# Varying a minibinder against a Mycobacteriales START domain protein

Our target is the coenzyme Q-binding protein COQ10 START domain-containing protein from Mycobacteriales.

Target sequence: MSTITESVDVAVPVSVAYNQWTQFESFPEFMEGVESVQQLDDTHLLWIITIGLTARNFHATITEQHPDQRIAWKSDGLVRHAGVVTFHRIDDTHCRVTAQMDIDPGTVTETVADKTGIIRRRVAGDMQRFKDLVETRGSATGAWRGNIDPPDRLSASPPNS

Starting minibinder: PSDEEYAEMRRMYLRDPDESFDIMDRWLRSGKLTKAEFAEFVDRYAAEMPDEEFFRLWMLAGQ

Predicted complex (target, then binder):
Amino acid sequence: MSTITESVDVAVPVSVAYNQWTQFESFPEFMEGVESVQQLDDTHLLWIITIGLTARNFHATITEQHPDQRIAWKSDGLVRHAGVVTFHRIDDTHCRVTAQMDIDPGTVTETVADKTGIIRRRVAGDMQRFKDLVETRGSATGAWRGNIDPPDRLSASPPNS
Amino acid sequence: PSDEEYAEMRRMYLRDPDESFDIMDRWLRSGKLTKAEFAEFVDRYAAEMPDEEFFRLWMLAGQ
Repeated sequence: MSTITESVDVAVPVSVAYNQWTQFESFPEFMEGVESVQQLDDTHLLWIITIGLTARNFHATITEQHPDQRIAWKSDGLVRHAGVVTFHRIDDTHCRVTAQMDIDPGTVTETVADKTGIIRRRVAGDMQRFKDLVETRGSATGAWRGNIDPPDRLSASPPNS
Repeated sequence: PSDEEYAEMRRMYLRDPDESFDIMDRWLRSGKLTKAEFAEFVDRYAAEMPDEEFFRLWMLAGQ
């Protein structure tokens, strides 16, 4: 299991970065090689990714979504993986966006997972493009501000222990 | 790259995927292989590529 962690500081309020990240169908605007992301319902996404003329698809499930704090997902698609994007307020006009991903190589060796930093560089590039997009625009194109909690877990607030 | 050079890239990849992944990364970063040429390599062999292989190559293509 390989864990990738990448952060960018974005010169927009945390609500702007979070709101734009909830616009999954706009992801092709900043991610290279993404033909589309279709939101099938509140928690299910269909991704179509491309290299050249070749396309493959996979489904992803949103497992957590908390406004201005985090969005988490998992997928069994092309490669089993899970991740979370967290949002941290720096001040009224700046925030930090951090992506953490666990990629399960299955039967593939550790050298394929991310021994050379290839996947890390891909994630960092996508996050930089996200930063550039929202800083240039200055606002999000939409927002979804509901909460999503995992079905078999209590809320993020513990019961009074 | 010629038709034979693409075929040799595929044979190299099948012999040692991990080393070939590293080599192609270096080629892309140095400009010895353009993104268009890399996409052509994938398109030529897409029908025989497992989804896992495609995903790894997709990560490489998007740097």

Every structure and binding outcome here is computed from modelled interfaces, and none is measured.

## Along the target's strand and neighbouring loops

We begin with Asp51→Trp/Gly62→Gln, in the binder's fourth helix, and predicted affinity decreases sharply. Originally, Asp51 forms a salt bridge with target Arg56, and the Gly62 backbone hydrogen-bonds to target Arg129. The variant cannot be placed reliably, so the starting design stays as our template, the best design so far.

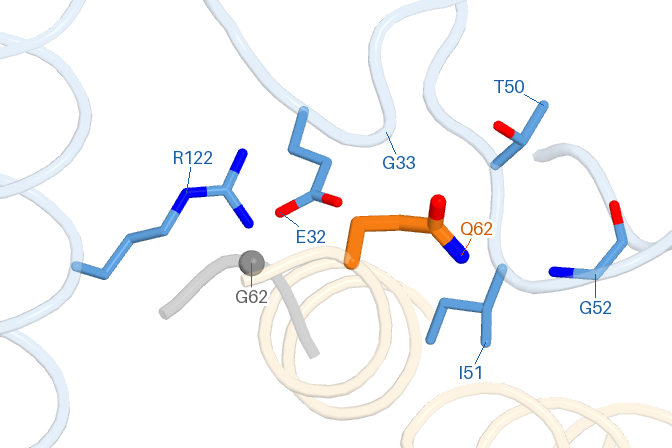
Gly62→Gln laid onto the earlier pose near target Glu32, Gly33 and Arg122, with the old residue gray, the new orange and the target's blue. The close-ups each come from a single predicted structure, whose polar contacts are dashed; a bond that most other predictions lack is treated as absent in the text.

Trial 2, Asp43→Pro in helix 3, comes out behind in the prediction. The aspartate hydrogen-bonds to the backbone of target Leu53 and Thr54, and to that threonine's side chain. Proline only grazes them, and it may also distort the helix.

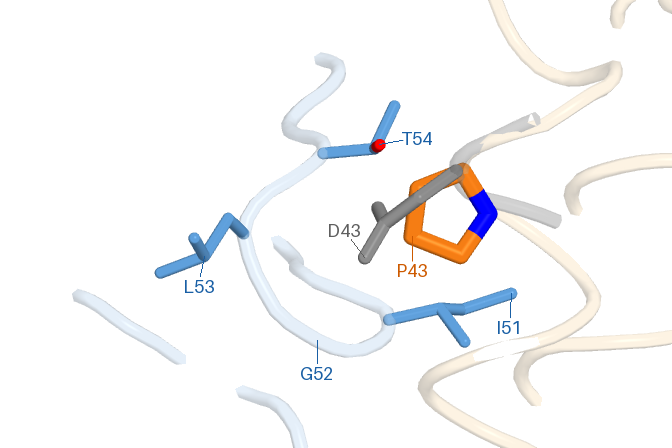
Asp43→Pro beside target Ile51, Gly52, Leu53 and Thr54.

In trial 3, Asp18→Gly/Met49→Ile, predicted affinity increases. Position 18, in helix 2, gives up hydrogen bonds to target Thr109 and Thr111, while loop residue 49 keeps its backbone bond to target Arg56. Nearby, binder Phe55 trades target Leu78 for Phe58 and His81. That repacking may help, but we cannot credit either mutation alone. Both enter the template.

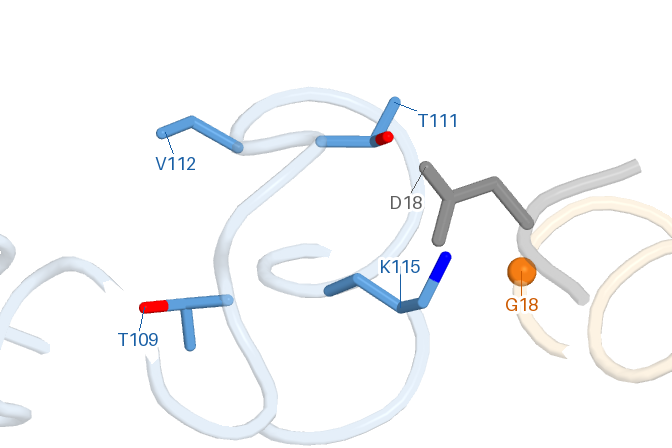
Asp18→Gly near target Thr109, Thr111 and Lys115.

Next comes Asp51→Asn/Phe54→Pro, and the modelled interaction gets much weaker. Binder Phe54 normally lies against target Ile49, Thr50, Ile51, Thr54 and Arg56. Here we lose that ring and the charge pairing with target Arg56, while putting proline into helix 4. No dependable pose emerges.

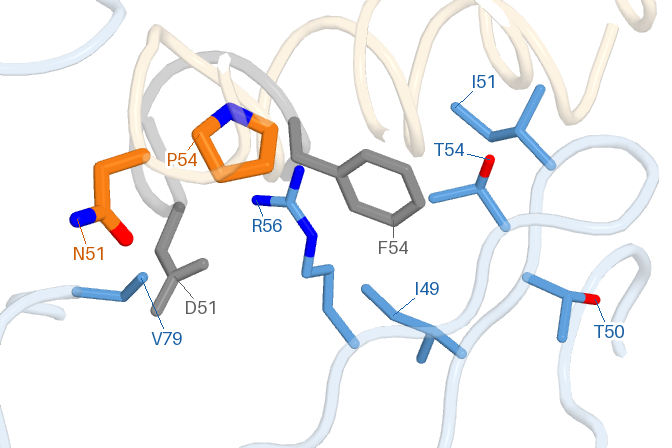
Asp51→Asn/Phe54→Pro laid onto the earlier pose, by target Ile49, Ile51 and Arg56.

Trial 5, Asp43→Trp/Glu52→Met, leaves predicted affinity about level, so we keep the template. Tryptophan loses the aspartate's hydrogen bonds, while methionine, in helix 4, settles against target Val79, Arg80 and Asp104. Perhaps loss and gain cancel, or perhaps proline's earlier cost comes mostly from backbone strain.

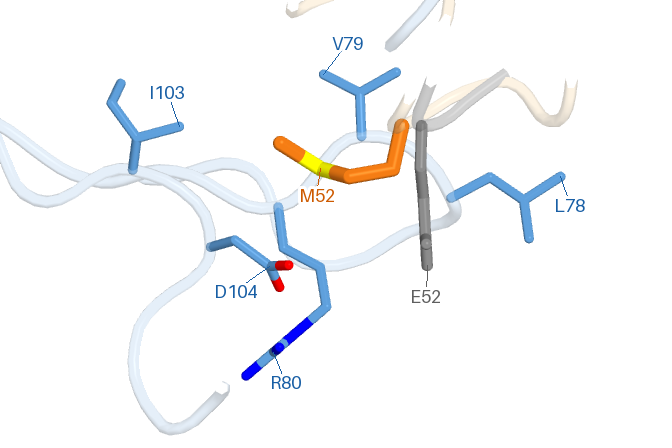
Glu52→Met beside target Val79, Arg80 and Asp104.

Phe55→Val, in trial 6, also makes little predicted difference and is set aside. The helix 4 ring touches target Phe58, Val79 and His81, whereas valine reaches only Val79. A smaller hydrophobic side chain apparently suffices.

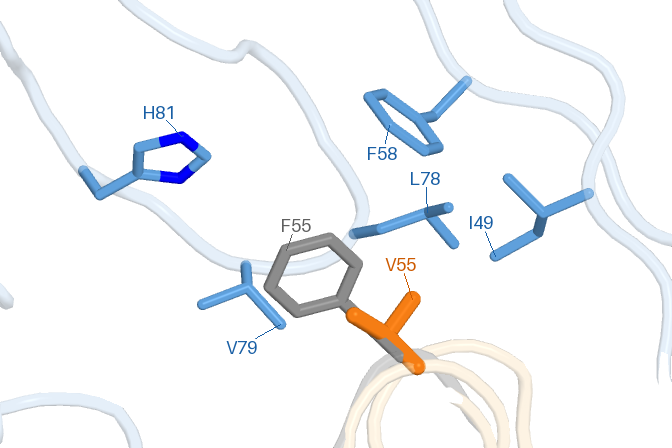
Phe55→Val among target Phe58, Val79 and His81.

Trial 7, Asp22→Leu/Val42→Arg, is predicted to weaken binding. Helix 2 loses its salt bridge to target Lys115, and in helix 3 a compact contact with target Ile51 gives way to a long, charged side chain that hardly engages. The binder shifts, and either mutation could be responsible.

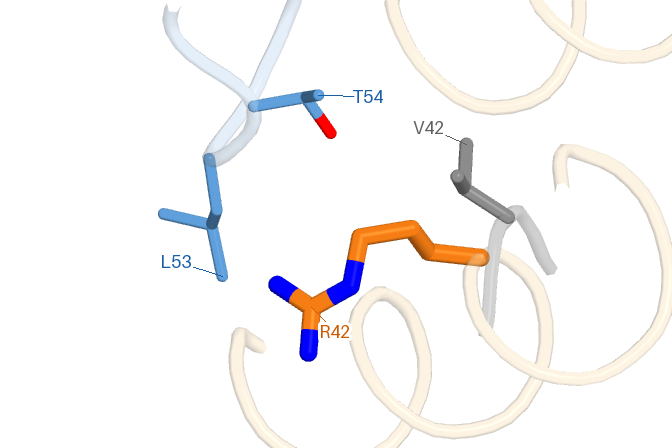
Val42→Arg near target Leu53 and Thr54, with the old binder laid onto the new pose.

With Ala46→Tyr/Asp51→Gln, trial 8 comes out behind in the prediction. Tyrosine, in helix 3, preserves alanine's contacts with target Thr54 and Arg56. Glutamine touches target Leu78 but loses the salt bridge, so I suspect the missing charge, although this pair cannot prove it.

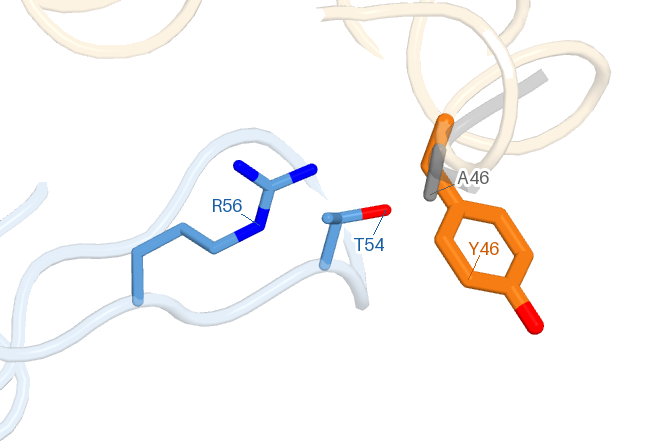
Ala46→Tyr beside target Thr54 and Arg56.

## Helix 4 and the surface around target Ile51

Trial 9 is Trp58→Ser alone, and predicted affinity decreases. Tryptophan nestles among target Met31, Gly33, Val34, Ile49, Ile51 and Arg122, and hydrogen-bonds to the backbone of that glycine. Serine retains only the Ile51 contact and a backbone bond to Arg122, probably leaving this largely hydrophobic pocket underfilled.

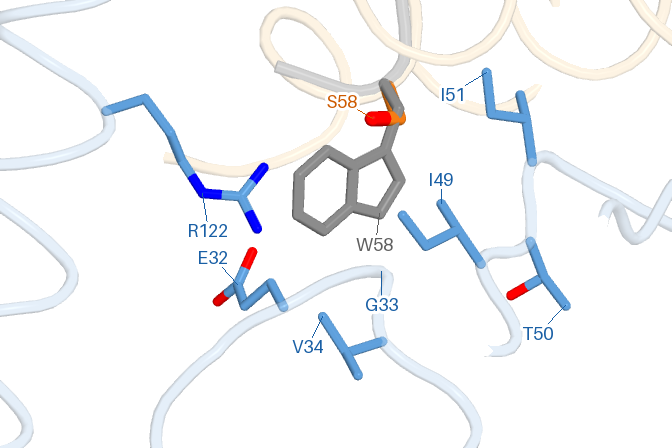
Trp58→Ser among target Gly33, Val34, Ile49, Ile51 and Arg122.

For Val42→Tyr/Trp58→Leu, in trial 10, the modelled interaction gets far weaker. Both original residues touch target Ile51, and we now enlarge one and shrink the other. A poor fit is plausible, but we have no trustworthy pose in which to check it.

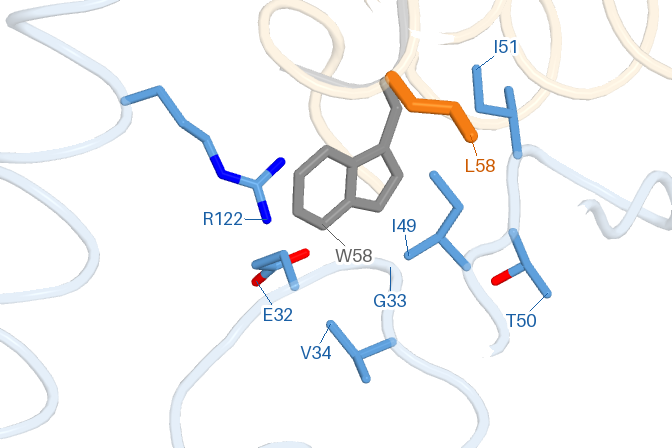
Trp58→Leu laid onto the earlier pose, near target Val34, Ile51 and Arg122.

Trial 11, Pro1→Met/Glu53→His, comes out ahead in the prediction and becomes the template. Neither the N-terminal residue nor position 53 in helix 4 holds a steady target contact, before or after. Helix 2 even loses contacts with target Lys115 and Ile118, so the contacts do not explain this gain.

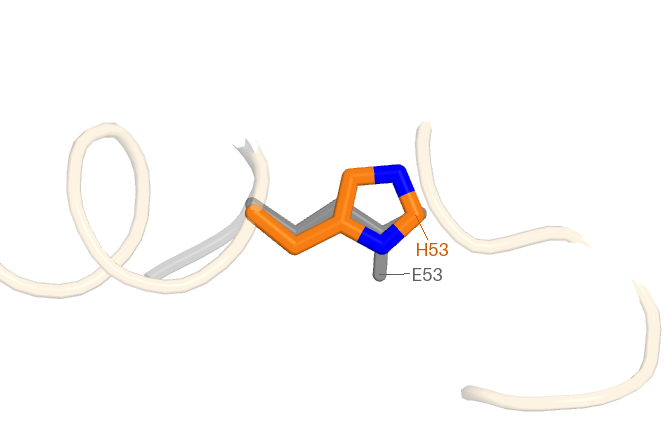
Glu53→His, with no target residue close enough to draw.

With Ala46→Gly/Arg56→Phe, trial 12 finishes roughly even in the prediction, and the template stands. The binder's Arg56 only skims the target, whereas phenylalanine rests on target Val112, Lys115 and Ile119. Glycine loses the packing against target Thr54 and may loosen helix 3, possibly cancelling a benefit.

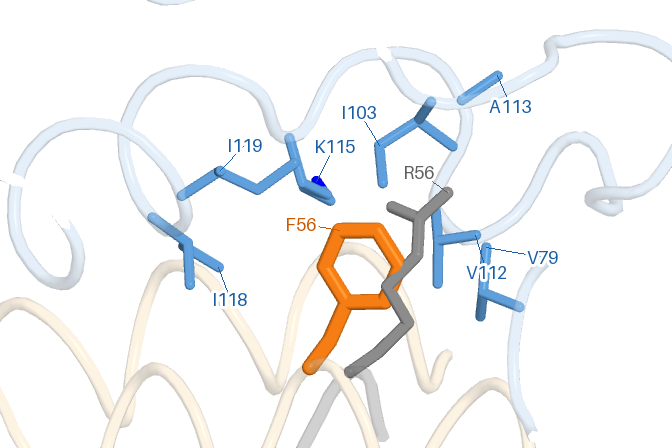
Binder Arg56→Phe near target Val112, Lys115 and Ile119.

Trial 13, Ile49→Glu/Leu60→Thr, is predicted to weaken binding greatly. In the template, binder Ile49 bonds through its backbone to target Arg56, and Leu60 leans on target Ile118. Two hydrophobic side chains become polar, and without a credible pose we cannot say which matters more.

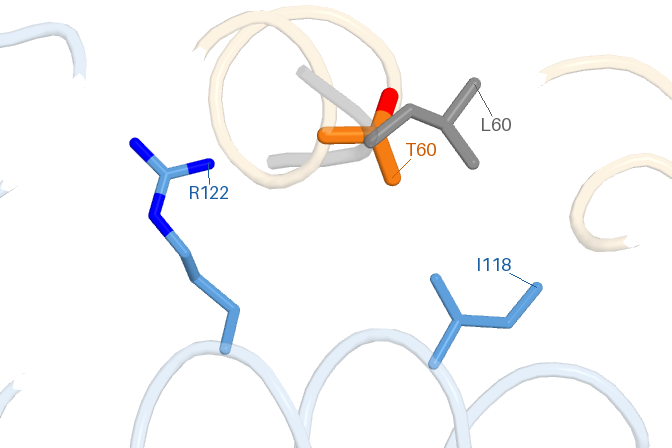
Leu60→Thr beside target Ile118 and Arg122.

Phe54→Asp/Phe55→Glu, in trial 14, falls far behind in the prediction. Two rings covering target Ile49, Ile51, Phe58 and Val79 become carboxylates, and the binder finds no convincing position. Burying negative charges against that greasy surface is presumably costly.

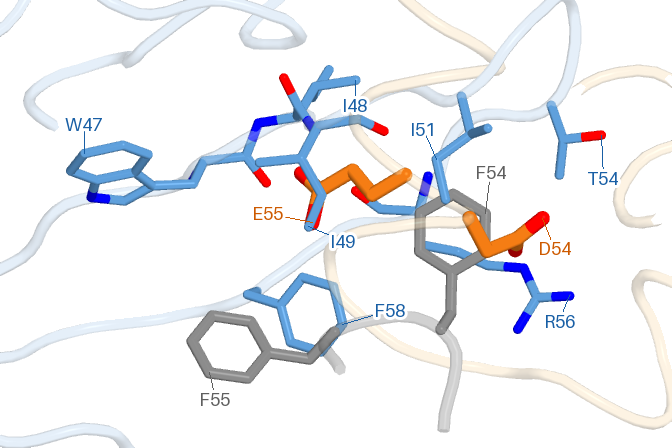
Phe54→Asp/Phe55→Glu laid onto the earlier pose, by target Ile49, Ile51 and Phe58.

In trial 15, Phe54→Asn/Arg56→Tyr, predicted affinity again decreases steeply. The pose shifts: asparagine merely brushes target Ile118, tyrosine lands on target Ile49, Ile51 and Val79, and binder Asp43 loses its bonds to target Thr54. This suggests that binder Phe54 helps set the orientation.

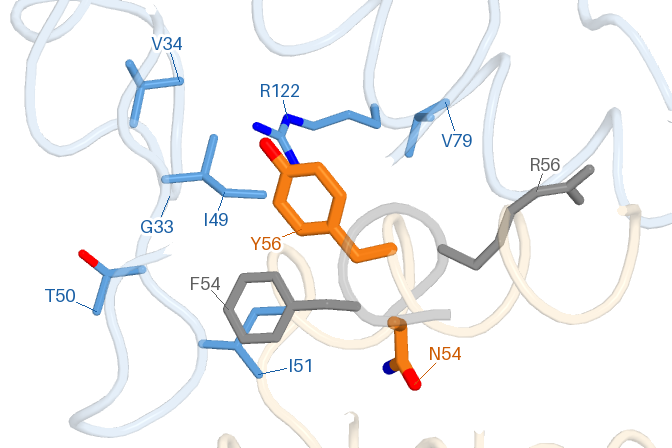
Phe54→Asn/Arg56→Tyr with target Ile49, Ile51 and Val79.

Trial 16, Arg26→Glu/Trp58→Phe, leaves the modelled interaction about as strong and is not carried forward. Position 26, in helix 2, has no lasting target contact either way. Phenylalanine keeps most of tryptophan's packing without the hydrogen bond to target Gly33, so that bond seems dispensable.

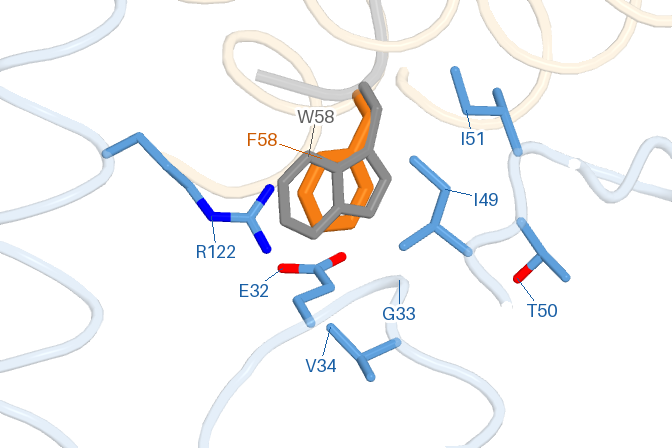
Trp58→Phe among target Gly33, Val34, Ile49, Ile51 and Arg122.

## Helix 4 beside target Ile119 and Arg122

Trial 17 makes the single mutation Arg56→Met, which is predicted to strengthen binding. Where arginine makes only glancing contact, methionine fits against target Val112, Lys115, Ile118 and Ile119, and binder Asp22 regains its salt bridge to that lysine. A flexible, uncharged chain probably suits this hydrophobic patch bordered by positive charge. It joins the template.

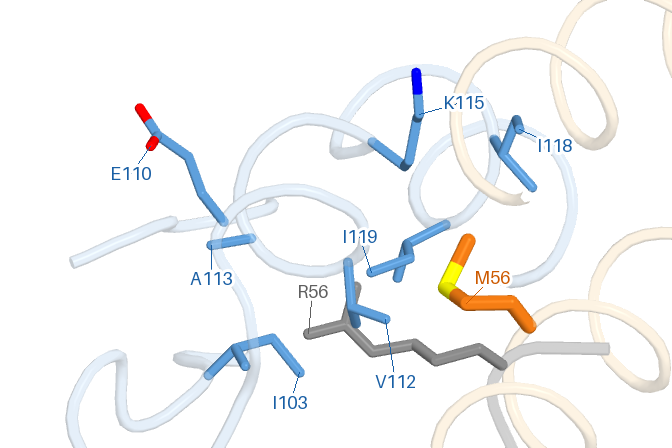
Binder Arg56→Met beside target Val112, Lys115, Ile118 and Ile119.

With Trp58→Tyr, in trial 18, predicted affinity is essentially unchanged, and tryptophan stays. Tyrosine gives up target Met31, Ile51 and the hydrogen bond to Gly33, but gains target Val34 and another hydrogen bond to Arg122. Again, a different aromatic ring appears adequate.

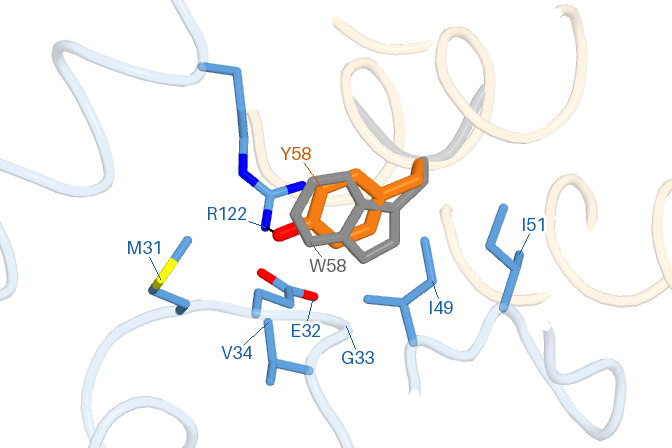
Trp58→Tyr among target Gly33, Val34, Ile49 and Arg122.

## The interface as a whole

The best design in this series comes from trial 17. It carries Pro1→Met/Asp18→Gly/Met49→Ile/Glu53→His/Arg56→Met and stands far ahead of the start in the prediction, with a confidently modelled interface.

Final sequence: MSDEEYAEMRRMYLRDPGESFDIMDRWLRSGKLTKAEFAEFVDRYAAEIPDEHFFMLWMLAGQ

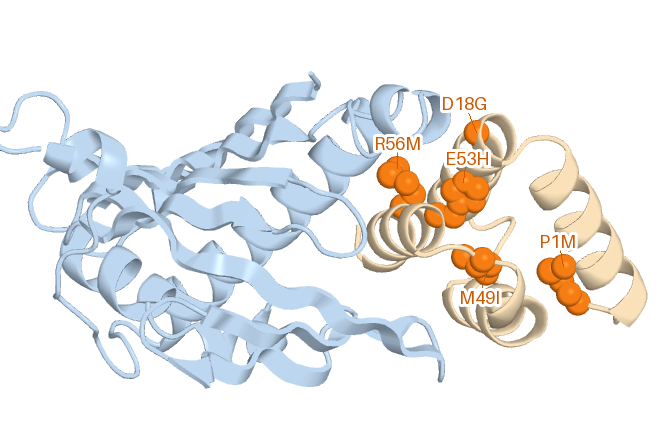
The final complex, with the target pale blue, the binder pale orange and side chains that differ from the start as orange spheres.

So what does this target want? The predictions favor a hydrophobic face on binder helix 4. Single mutations give our clearest evidence: an aromatic ring at 58, methionine over arginine at 56, and either phenylalanine or valine at 55. Paired mutations suggest, less firmly, keeping binder Phe54 and a compact Val42 against target Ile51, and binder Leu60 against target Ile118.

Around that core, the predictions favor an acidic residue at binder position 51, facing target Arg56, though it is never changed alone. Binder Asp43 supplies hydrogen bonds but may be replaceable. Binder Gly18 with Ile49, and Met1 with His53, are supported only as pairs. What the predictions tell us to avoid is proline in the contacting helices, a small polar residue at 58, and charged or polar replacements across the hydrophobic face.